User: The target is a carboxymuconolactone decarboxylase family protein from Sphingomonadaceae: MPPRIPPLPREEWTDAARDVFAYWEGDEARQNGSRSNTMMVLAQHPALAMASLDFGKYFMVAATLSGRLQKMIVLRVAHRTGSTYQWTHNALGAQQIGMTPAEVEALASPLEAGQWCPSERAMLRVIDQLLDGGRISDDAWAEASTHFDKRQMLDLVQATGYFTTVAWTLLAAGVEIEPDFAEFSRNRAKAD

The starting minibinder, 64 residues long, is: MEKTIAEYFEEIAEKFRKKGTKPSFGDISEFLKSQGVPVDNGYEVQNLLLQLKDQGFDLEEIIK

Folding the sequences together gives this model.
Amino acid sequence: MPPRIPPLPREEWTDAARDVFAYWEGDEARQNGSRSNTMMVLAQHPALAMASLDFGKYFMVAATLSGRLQKMIVLRVAHRTGSTYQWTHNALGAQQIGMTPAEVEALASPLEAGQWCPSERAMLRVIDQLLDGGRISDDAWAEASTHFDKRQMLDLVQATGYFTTVAWTLLAAGVEIEPDFAEFSRNRAKAD
Amino acid sequence: MEKTIAEYFEEIAEKFRKKGTKPSFGDISEFLKSQGVPVDNGYEVQNLLLQLKDQGFDLEEIIK
């Protein structure tokens, strides 16, 4: 099925759209478009795209959570929202940064089925509560606060929201998985 | 024998430091491609950055 919001067609590329293409990929993408369908769709609205990219940059370079924890957050969000696109790219990325296939699979399982260290378990509990009802119980907050300081707690909440917003956008727009990655997405979709 | 991703990052960071500037994500992507590292899309760049963060690099200090 065609996406509700398709990749920006070449005849509509402005300088602002080209800035979006180039954000992660540099001048080749500025000239030829991004290899990411997400970027090509977000470029329909360059001002929004740049704001979203700048917030994403914060998590890459300045946030107080490790790369491992951030992959756990985005994968948990992708599983809970049902975004096969977000799952596919981040599952591959999690393994690239050193998570095992078993750890990645456990993020698509009930919390108690995983073998998480205490801080990771406390974080996932908070994430699940946010996704269930938008609130964190006093007990879950207290437990997480023994592992994370106030800045880390703010980053945890903000990252959960950010990746959820991205997942909702991917689902609502119907962003298609790039052909090079389609095989990996079939396995996850069947696990539904 | 071959350079690690961390060694490439140190190289580009030093190159830009000598010019008194910091590399953008695009600068990093272009440099890595020029060295034969497969970073054909933004997800690959982001994953490499997270690896470096977990190895102890201060990305805020290095990246524009």
């Amino acid at each position: 099925m065609p996406p509700r919001i398709p990749p920006l067609p070449r005849e509509e590329w402005t300088d602002a759209a080209r800035d979006v293409f180039a954000y992660w990929e540099g001048d080749e993408a500025r000239q030829n478009g991004s290899r990411s369908n997400t970027m090509m769709v977000l470029a329909q609205h360059p001002a929004l795209a740049m704001a979203s990219l700048d917030f994403g940059k914060y998590f890459m370079v300045a946030a107080t959570l490790s790369g491992r924890l951030q992959k756990m957050i985005v994968l948990r969000v992708a599983h809970r929202t049902g975004s096969t696109y977000q799952w596919t790219h981040n599952a591959l990325g999690a393994q690239q940064i050193g998570m095992t296939p078993a750890e990645v699979e456990a993020l698509a399982s009930p919390l108690e089925a995983g073998q998480w260290c205490p801080s990771e378990r406390a974080m996932l509990r908070v994430i699940d509560q946010l996704l269930d009802g938008g609130r964190i119980s006093d007990d879950a907050w207290a437990e997480a606060s023994t592992h994370f300081d106030k800045r880390q707690m703010l980053d945890l909440v903000q990252a959960t929201g950010y990746f959820t917003t991205v997942a909702w956008t991917l689902l609502a727009a119907g962003v298609e998985i790039e052909p090079d990655f389609a095989e990996f997405s079939r396995n996850r979709a069947k696990a539904d | 024998m071959e350079k690690t991703i961390a060694e490439y990052f140190e190289e580009i960071a030093e190159k830009f430091r000598k010019k008194g500037t910091k590399p953008s994500f695009g600068d990093i992507s272009e440099f890595l491609k020029s060295q034969g590292v497969p970073v054909d899309n933004g997800y690959e760049v982001q994953n490499l950055l997270l690896q470096l963060k977990d190895q102890g690099f201060d990305l805020e200090e290095i990246i524009k």

Where does it sit?

Model: Binder helix 2 lies against target Y23 to E28. Helix 3 crosses target W24 and M60, reaching Y85 and H89 at one end and the loop around A63 at the other. All structures and binding outcomes here are computed, and none has been checked by experiment.

User: What does Y43F+E44D+Q46A+L50K do to the binder?

Model: Y43 hydrogen-bonds to target S36, T38 and Y85, E44 grazes Q96, and Q46 and L50 rest on M60. The predicted effect is strongly negative. F43 lacks those bonds, A46 no longer reaches M60, and K50 sets a charge beside it. Poorer nonpolar cover for that methionine may contribute.

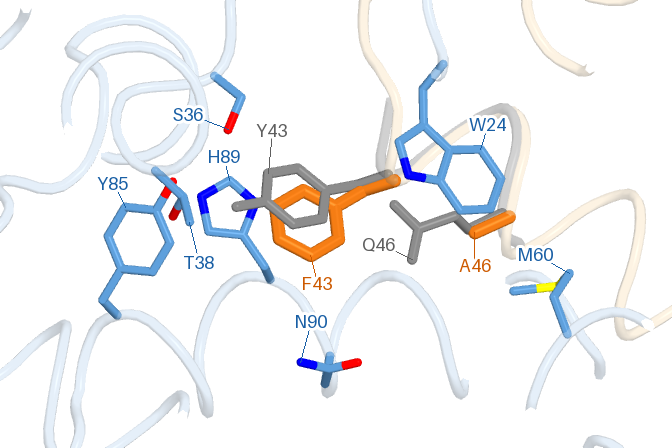
Y43F and Q46A near target W24, M60 and Y85, with old side chains gray, new ones orange and target residues blue. These views use one predicted model apiece and draw its polar contacts as dashes; the text counts only contacts that most of the models share.

User: And G26I+K33H+Q46L+E60V?

Model: Binder G26 skims target A22 to G26, K33 pairs with E28, Q46 touches W24 and M60, and E60 shares a backbone bond with V61. This mutant is predicted to bind much more weakly. The salt bridge and backbone bond vanish, and helix 2 loses other contacts, perhaps because isoleucine props it away.

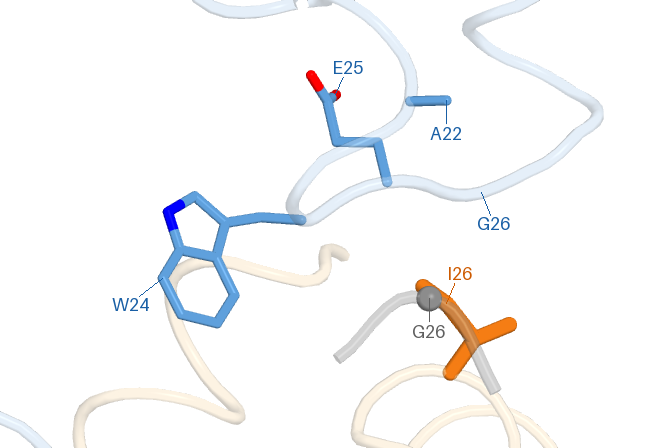
G26I beside target W24, E25 and G26.

User: What about L48G+Q51D+E60H+K64E?

Model: L48 grazes target Q96, while Q51, E60 and K64 hydrogen-bond to Q96, V61 and K57 respectively. The predicted effect is negative. All three bonds go, suggesting a loosened binder tail, and glycine may also destabilize helix 3.

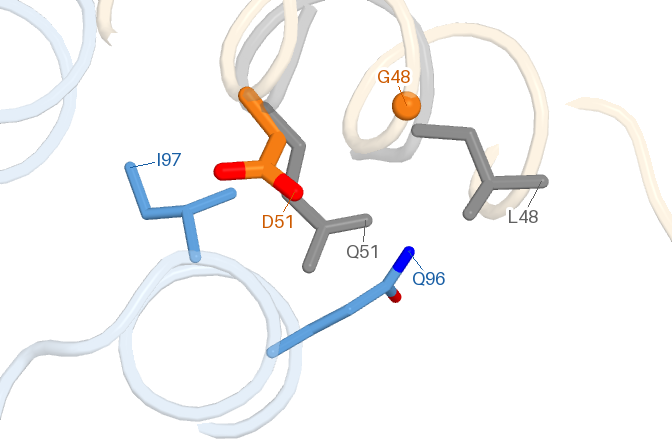
Q51D and L48G near target Q96 and I97.

User: How does D40R+Y43F+K53R fare?

Model: D40's backbone bonds to target R35, Y43 to S36, T38 and Y85, and K53 to the backbone of F59, A63 and L65. The mutant is predicted to bind more tightly and becomes the template, the base for further swaps. R40 lies against target F181, and F43 retains ring packing. R53 keeps lysine's bonds and adds M60 and Q70, plausibly because arginine offers more hydrogen-bond donors, though no swap is isolated.

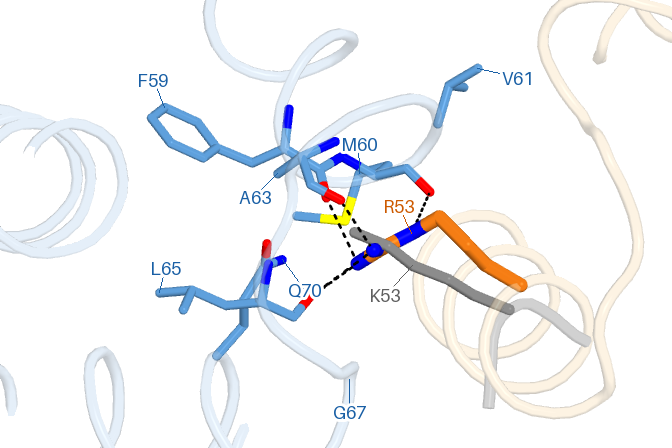
K53R among target F59, A63, L65 and Q70.

User: What happens with F25P+K33R?

Model: F25 contacts target Y23, W24, K57 and V61, while K33 now hardly reaches E28. The predicted effect is positive, so both swaps join the template. P25 keeps W24 and K57, and R33 bonds to E25's backbone. Binder E30 gains packing too, so helix 2 may sit more snugly.

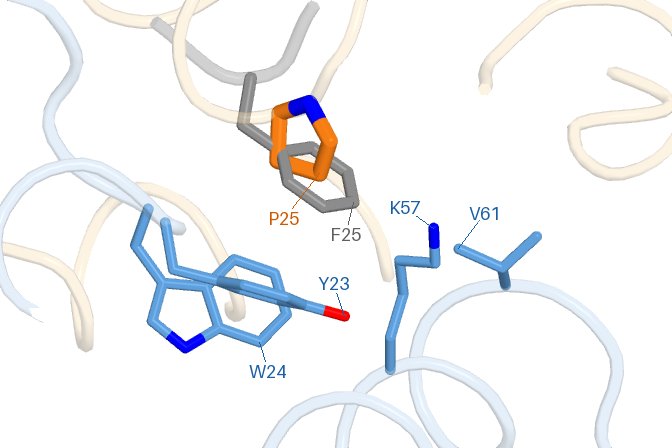
F25P against target Y23, W24, K57 and V61.

User: And G26Q+N41Y+E60I+I63Y?

Model: Binder G26 shares a backbone bond with target Y23, N41 skims H89 and F181, E60 touches A62, and I63 touches V61. Predicted binding is much weaker. Y41 gains packing on H89 and F181, but binder F43 and R40 lose theirs, as though displaced. Y63 also leaves V61.

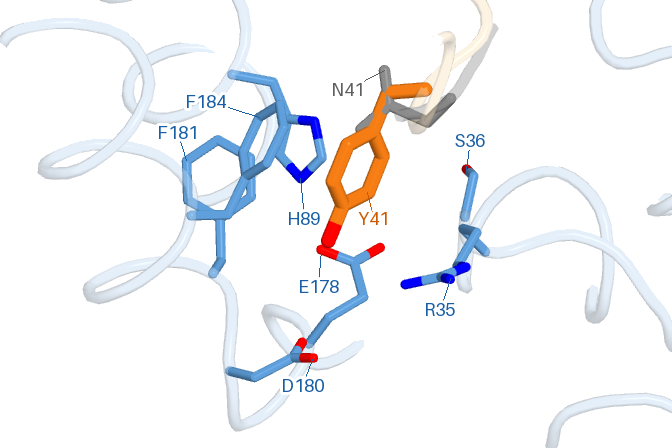
N41Y near target R35, H89 and F181.

User: What about N41W+V45L+L50H+K64Y?

Model: N41 makes only glancing contact, V45 touches target W24, L50 covers M60 and G67, and K64's backbone bonds to K57. Here the predicted effect is negative. W41 packs broadly, yet binder F43 again leaves Y85 and H89. Large rings at 41 probably compete for that surface.

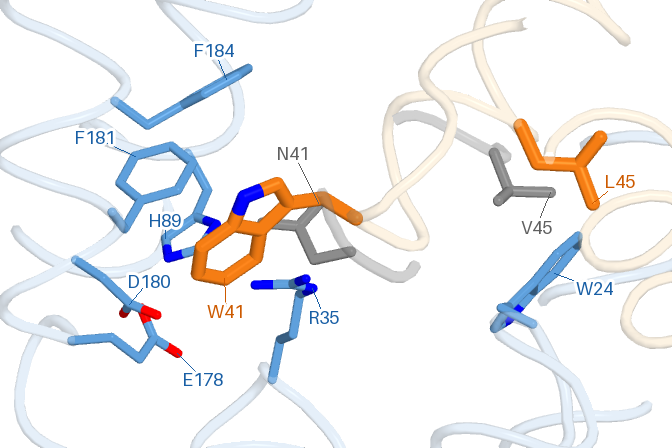
N41W and V45L with target W24, H89 and F181.

User: And G26E+L49R?

Model: Binder G26 meets target Y23 backbone to backbone, and L49 rests on M60. The predicted effect is strongly negative. No reliable bound arrangement emerges, so contacts cannot explain it, although both spots may be too cramped for long, charged side chains.

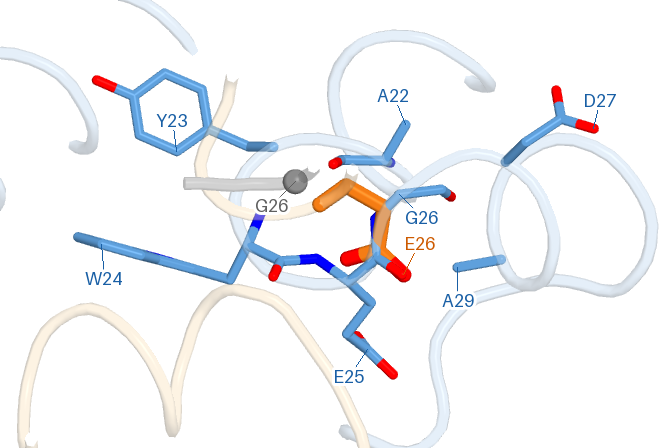
G26E, overlaid on the template's pose, near target Y23, E25 and D27.

User: What does S29H+E30M+E44F+L50E do?

Model: S29 touches target E25, E30 bonds to D27's backbone, E44 grazes Q96, and L50 covers M60 and G67. It is predicted to bind far more weakly. E50 gains a salt bridge to K71, but binder positions 30, 33 and 53 each lose a bond to target backbone, which may outweigh it.

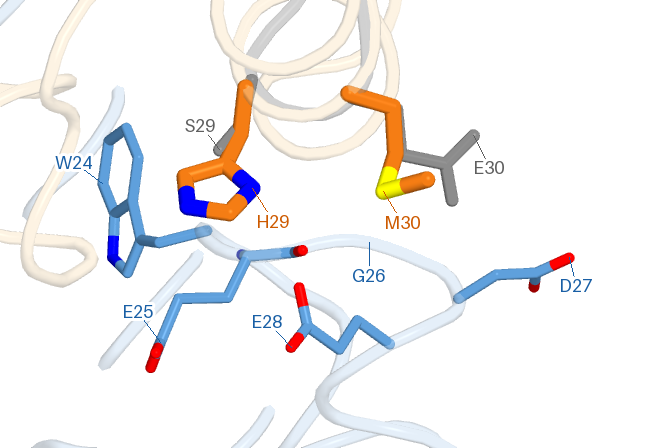
E30M and S29H along target E25, G26 and D27.

User: How about N47H+Q51Y+D54T?

Model: N47 bonds to target K71 and Q96, Q51 touches I97, and D54 bonds to G67's backbone. The mutant is expected to bind more weakly. H47 keeps K71 but drops Q96, and T54 has no stable partner. Aspartate probably suits the exposed backbone amides where that target helix begins.

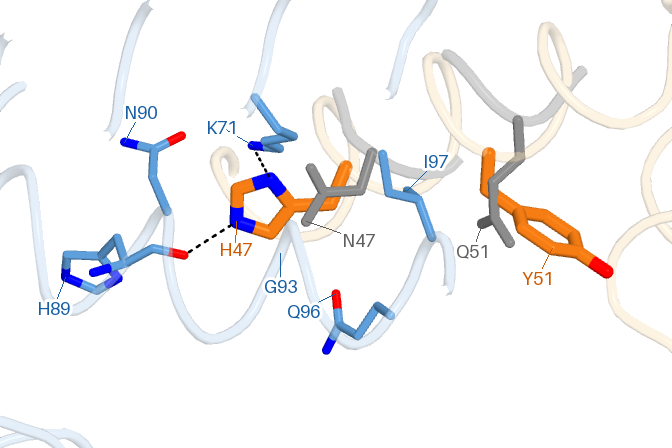
N47H and Q51Y near target K71, Q96 and I97.

User: And G26S+R40M+Q46I+L50F?

Model: Binder G26 bonds to target Y23, R40 contacts R35 and F181, and Q46 and L50 share M60. The predicted effect is negative. I46 and F50 still reach M60, but S26 loses the Y23 bond and M40 scarcely engages. Even serine may hinder the close approach that glycine allows.

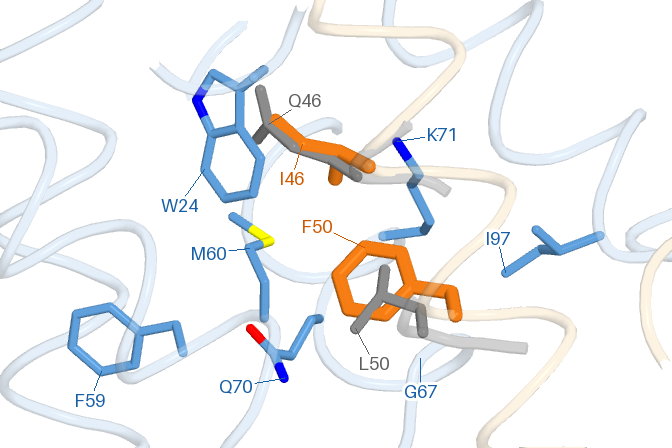
L50F and Q46I around target W24, M60 and K71.

User: What of Q46R+I63N?

Model: Q46 lies on target W24 and M60, and I63 on V61. Much weaker binding is predicted. Those contacts persist, though binder K64 loses its bond to K57. The contacts hardly explain so large a drop; burying arginine's charge is one possibility.

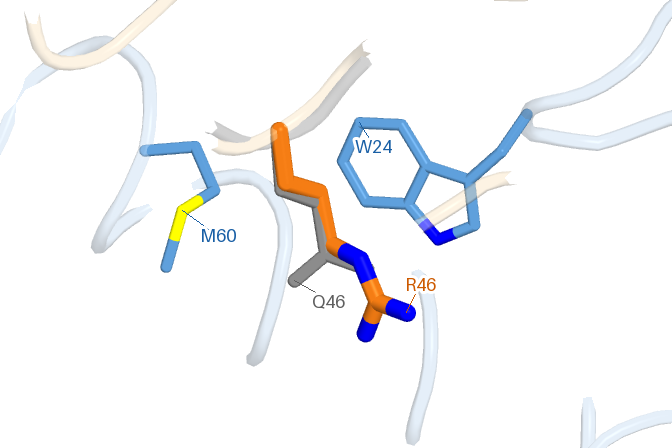
Q46R beside target W24 and M60.

User: And G42Q+R53Y+K64Y?

Model: G42 skims target W24, R53 bonds to F59, A63, L65 and Q70, and K64's backbone to K57. The predicted effect is large and negative. Q42 gains contacts and Y64 keeps its bond, but of arginine's partners Y53 retains only A63. A single hydroxyl probably cannot replace that network.

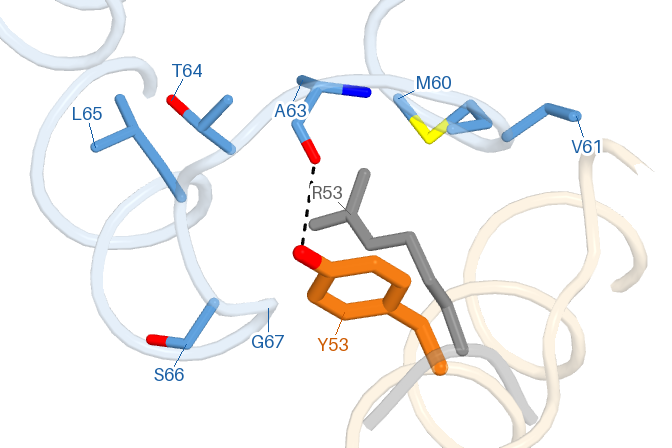
R53Y near target A63, L65 and S66.

User: How does P25L+R53K fare?

Model: P25 touches target W24 and K57, while R53 holds the A63 loop and Q70. This pair is predicted to bind more weakly. L25 adds Y23, but K53 bonds only to A63, which may be the greater change.

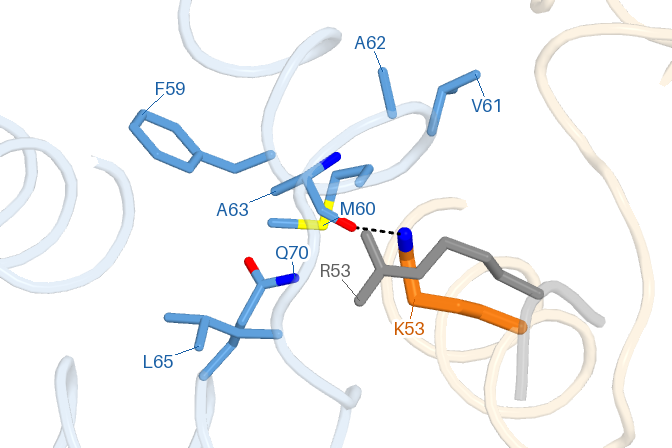
R53K beside target F59, A63, L65 and Q70.

User: And P25F+G42P+F43Y+R53K?

Model: P25 and R53 sit as before, G42 skims target W24, and F43 rests on Y85 and H89. The predicted effect is negative. F25 and P42 add packing, and Y43 regains bonds to S36 and Y85. K53 keeps the backbone bonds but lacks Q70 and V61, a possible cause among several.

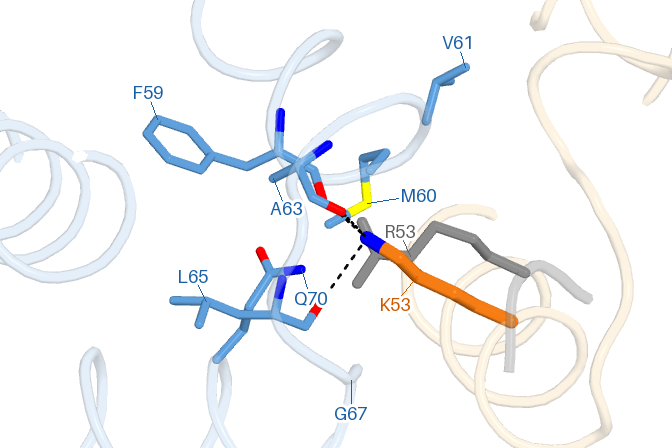
R53K with target V61, A63 and Q70.

User: What about E30D+V45L+N47D+E60A?

Model: E30 bonds to target D27's backbone, V45 touches W24, N47 bonds to K71 and Q96, and E60 touches A62. The mutant is predicted to bind more tightly and becomes the template. D30 and L45 keep their partners, A60 makes little contact, and D47 forms a salt bridge with K71. That pairing is a likely contributor, though it is not tested alone.

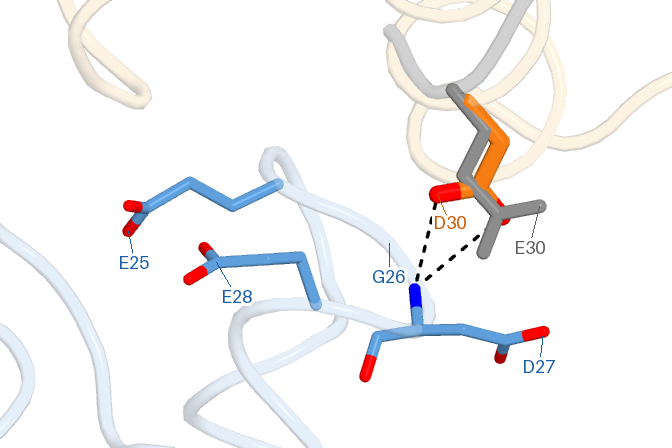
E30D beside target G26, D27 and E28.

User: And G42L+Q51M?

Model: G42 skims target W24 and E25, while Q51 bonds to Q96's backbone and touches I97. The predicted effect is about neutral, so the template stays. L42 gains packing on W24 and M39 while M51 loses the bond, and the two may cancel.

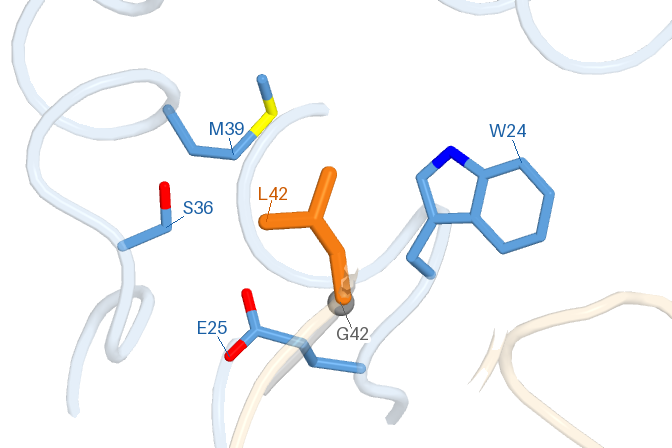
G42L near target W24 and M39.

User: What does R40N+R53K do?

Model: R40 rests on target F181, and R53 bonds to A63, L65 and Q70. Weaker binding is predicted. N40 trades F181 for a backbone bond to R35, and K53 loses L65 and Q70, again suggesting that arginine fits better.

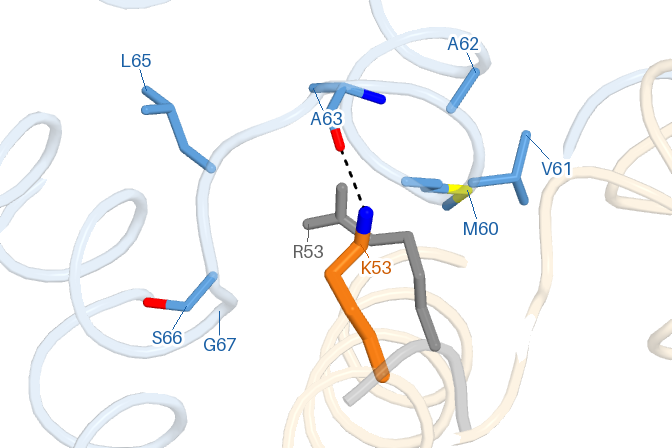
R53K near target A63, L65 and S66.

User: Which design comes out best, and what does this target want?

Model: The best carries F25P+E30D+K33R+D40R+Y43F+V45L+N47D+K53R+E60A. It has a confidently modelled interface and is predicted to bind much more tightly than the start: MEKTIAEYFEEIAEKFRKKGTKPSPGDISDFLRSQGVPVRNGFELQDLLLQLRDQGFDLAEIIK

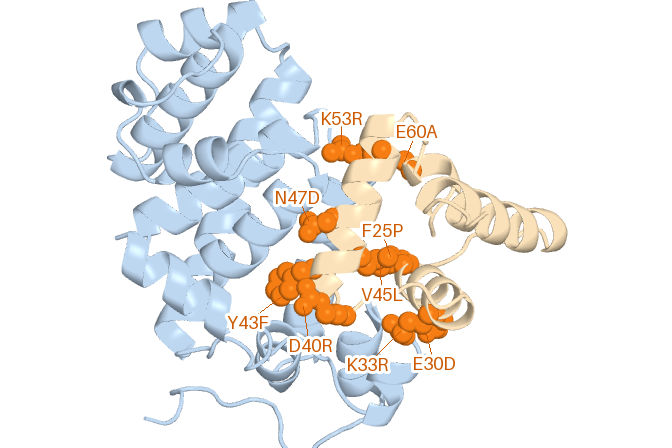
The final complex, with the target pale blue, the binder pale orange and side chains that differ from the start as orange spheres.

Because the swaps come in groups, individual preferences are inferences. On helix 3, the predictions favor arginine at 53 for the target's A63 loop and Q70, aspartate at 47 facing K71, and aspartate at 54 for G67's backbone. They favor uncharged cover over target W24 and M60 from binder L45, Q46 and L50, plus an aromatic ring at 43 on Y85 and H89.

On helix 2, they favor glycine at 26, with P25 on target W24 and polar S29, D30 and R33 bonding to target backbone. In the loops, binder R40 rests on F181, L59 on V61, and K64's backbone holds K57.

They disfavor mutants that replace binder G26 or R53, place large rings at 41, or put charge at 46 or 50. Added contacts bring no predicted gain in mutants that also disrupt these anchors.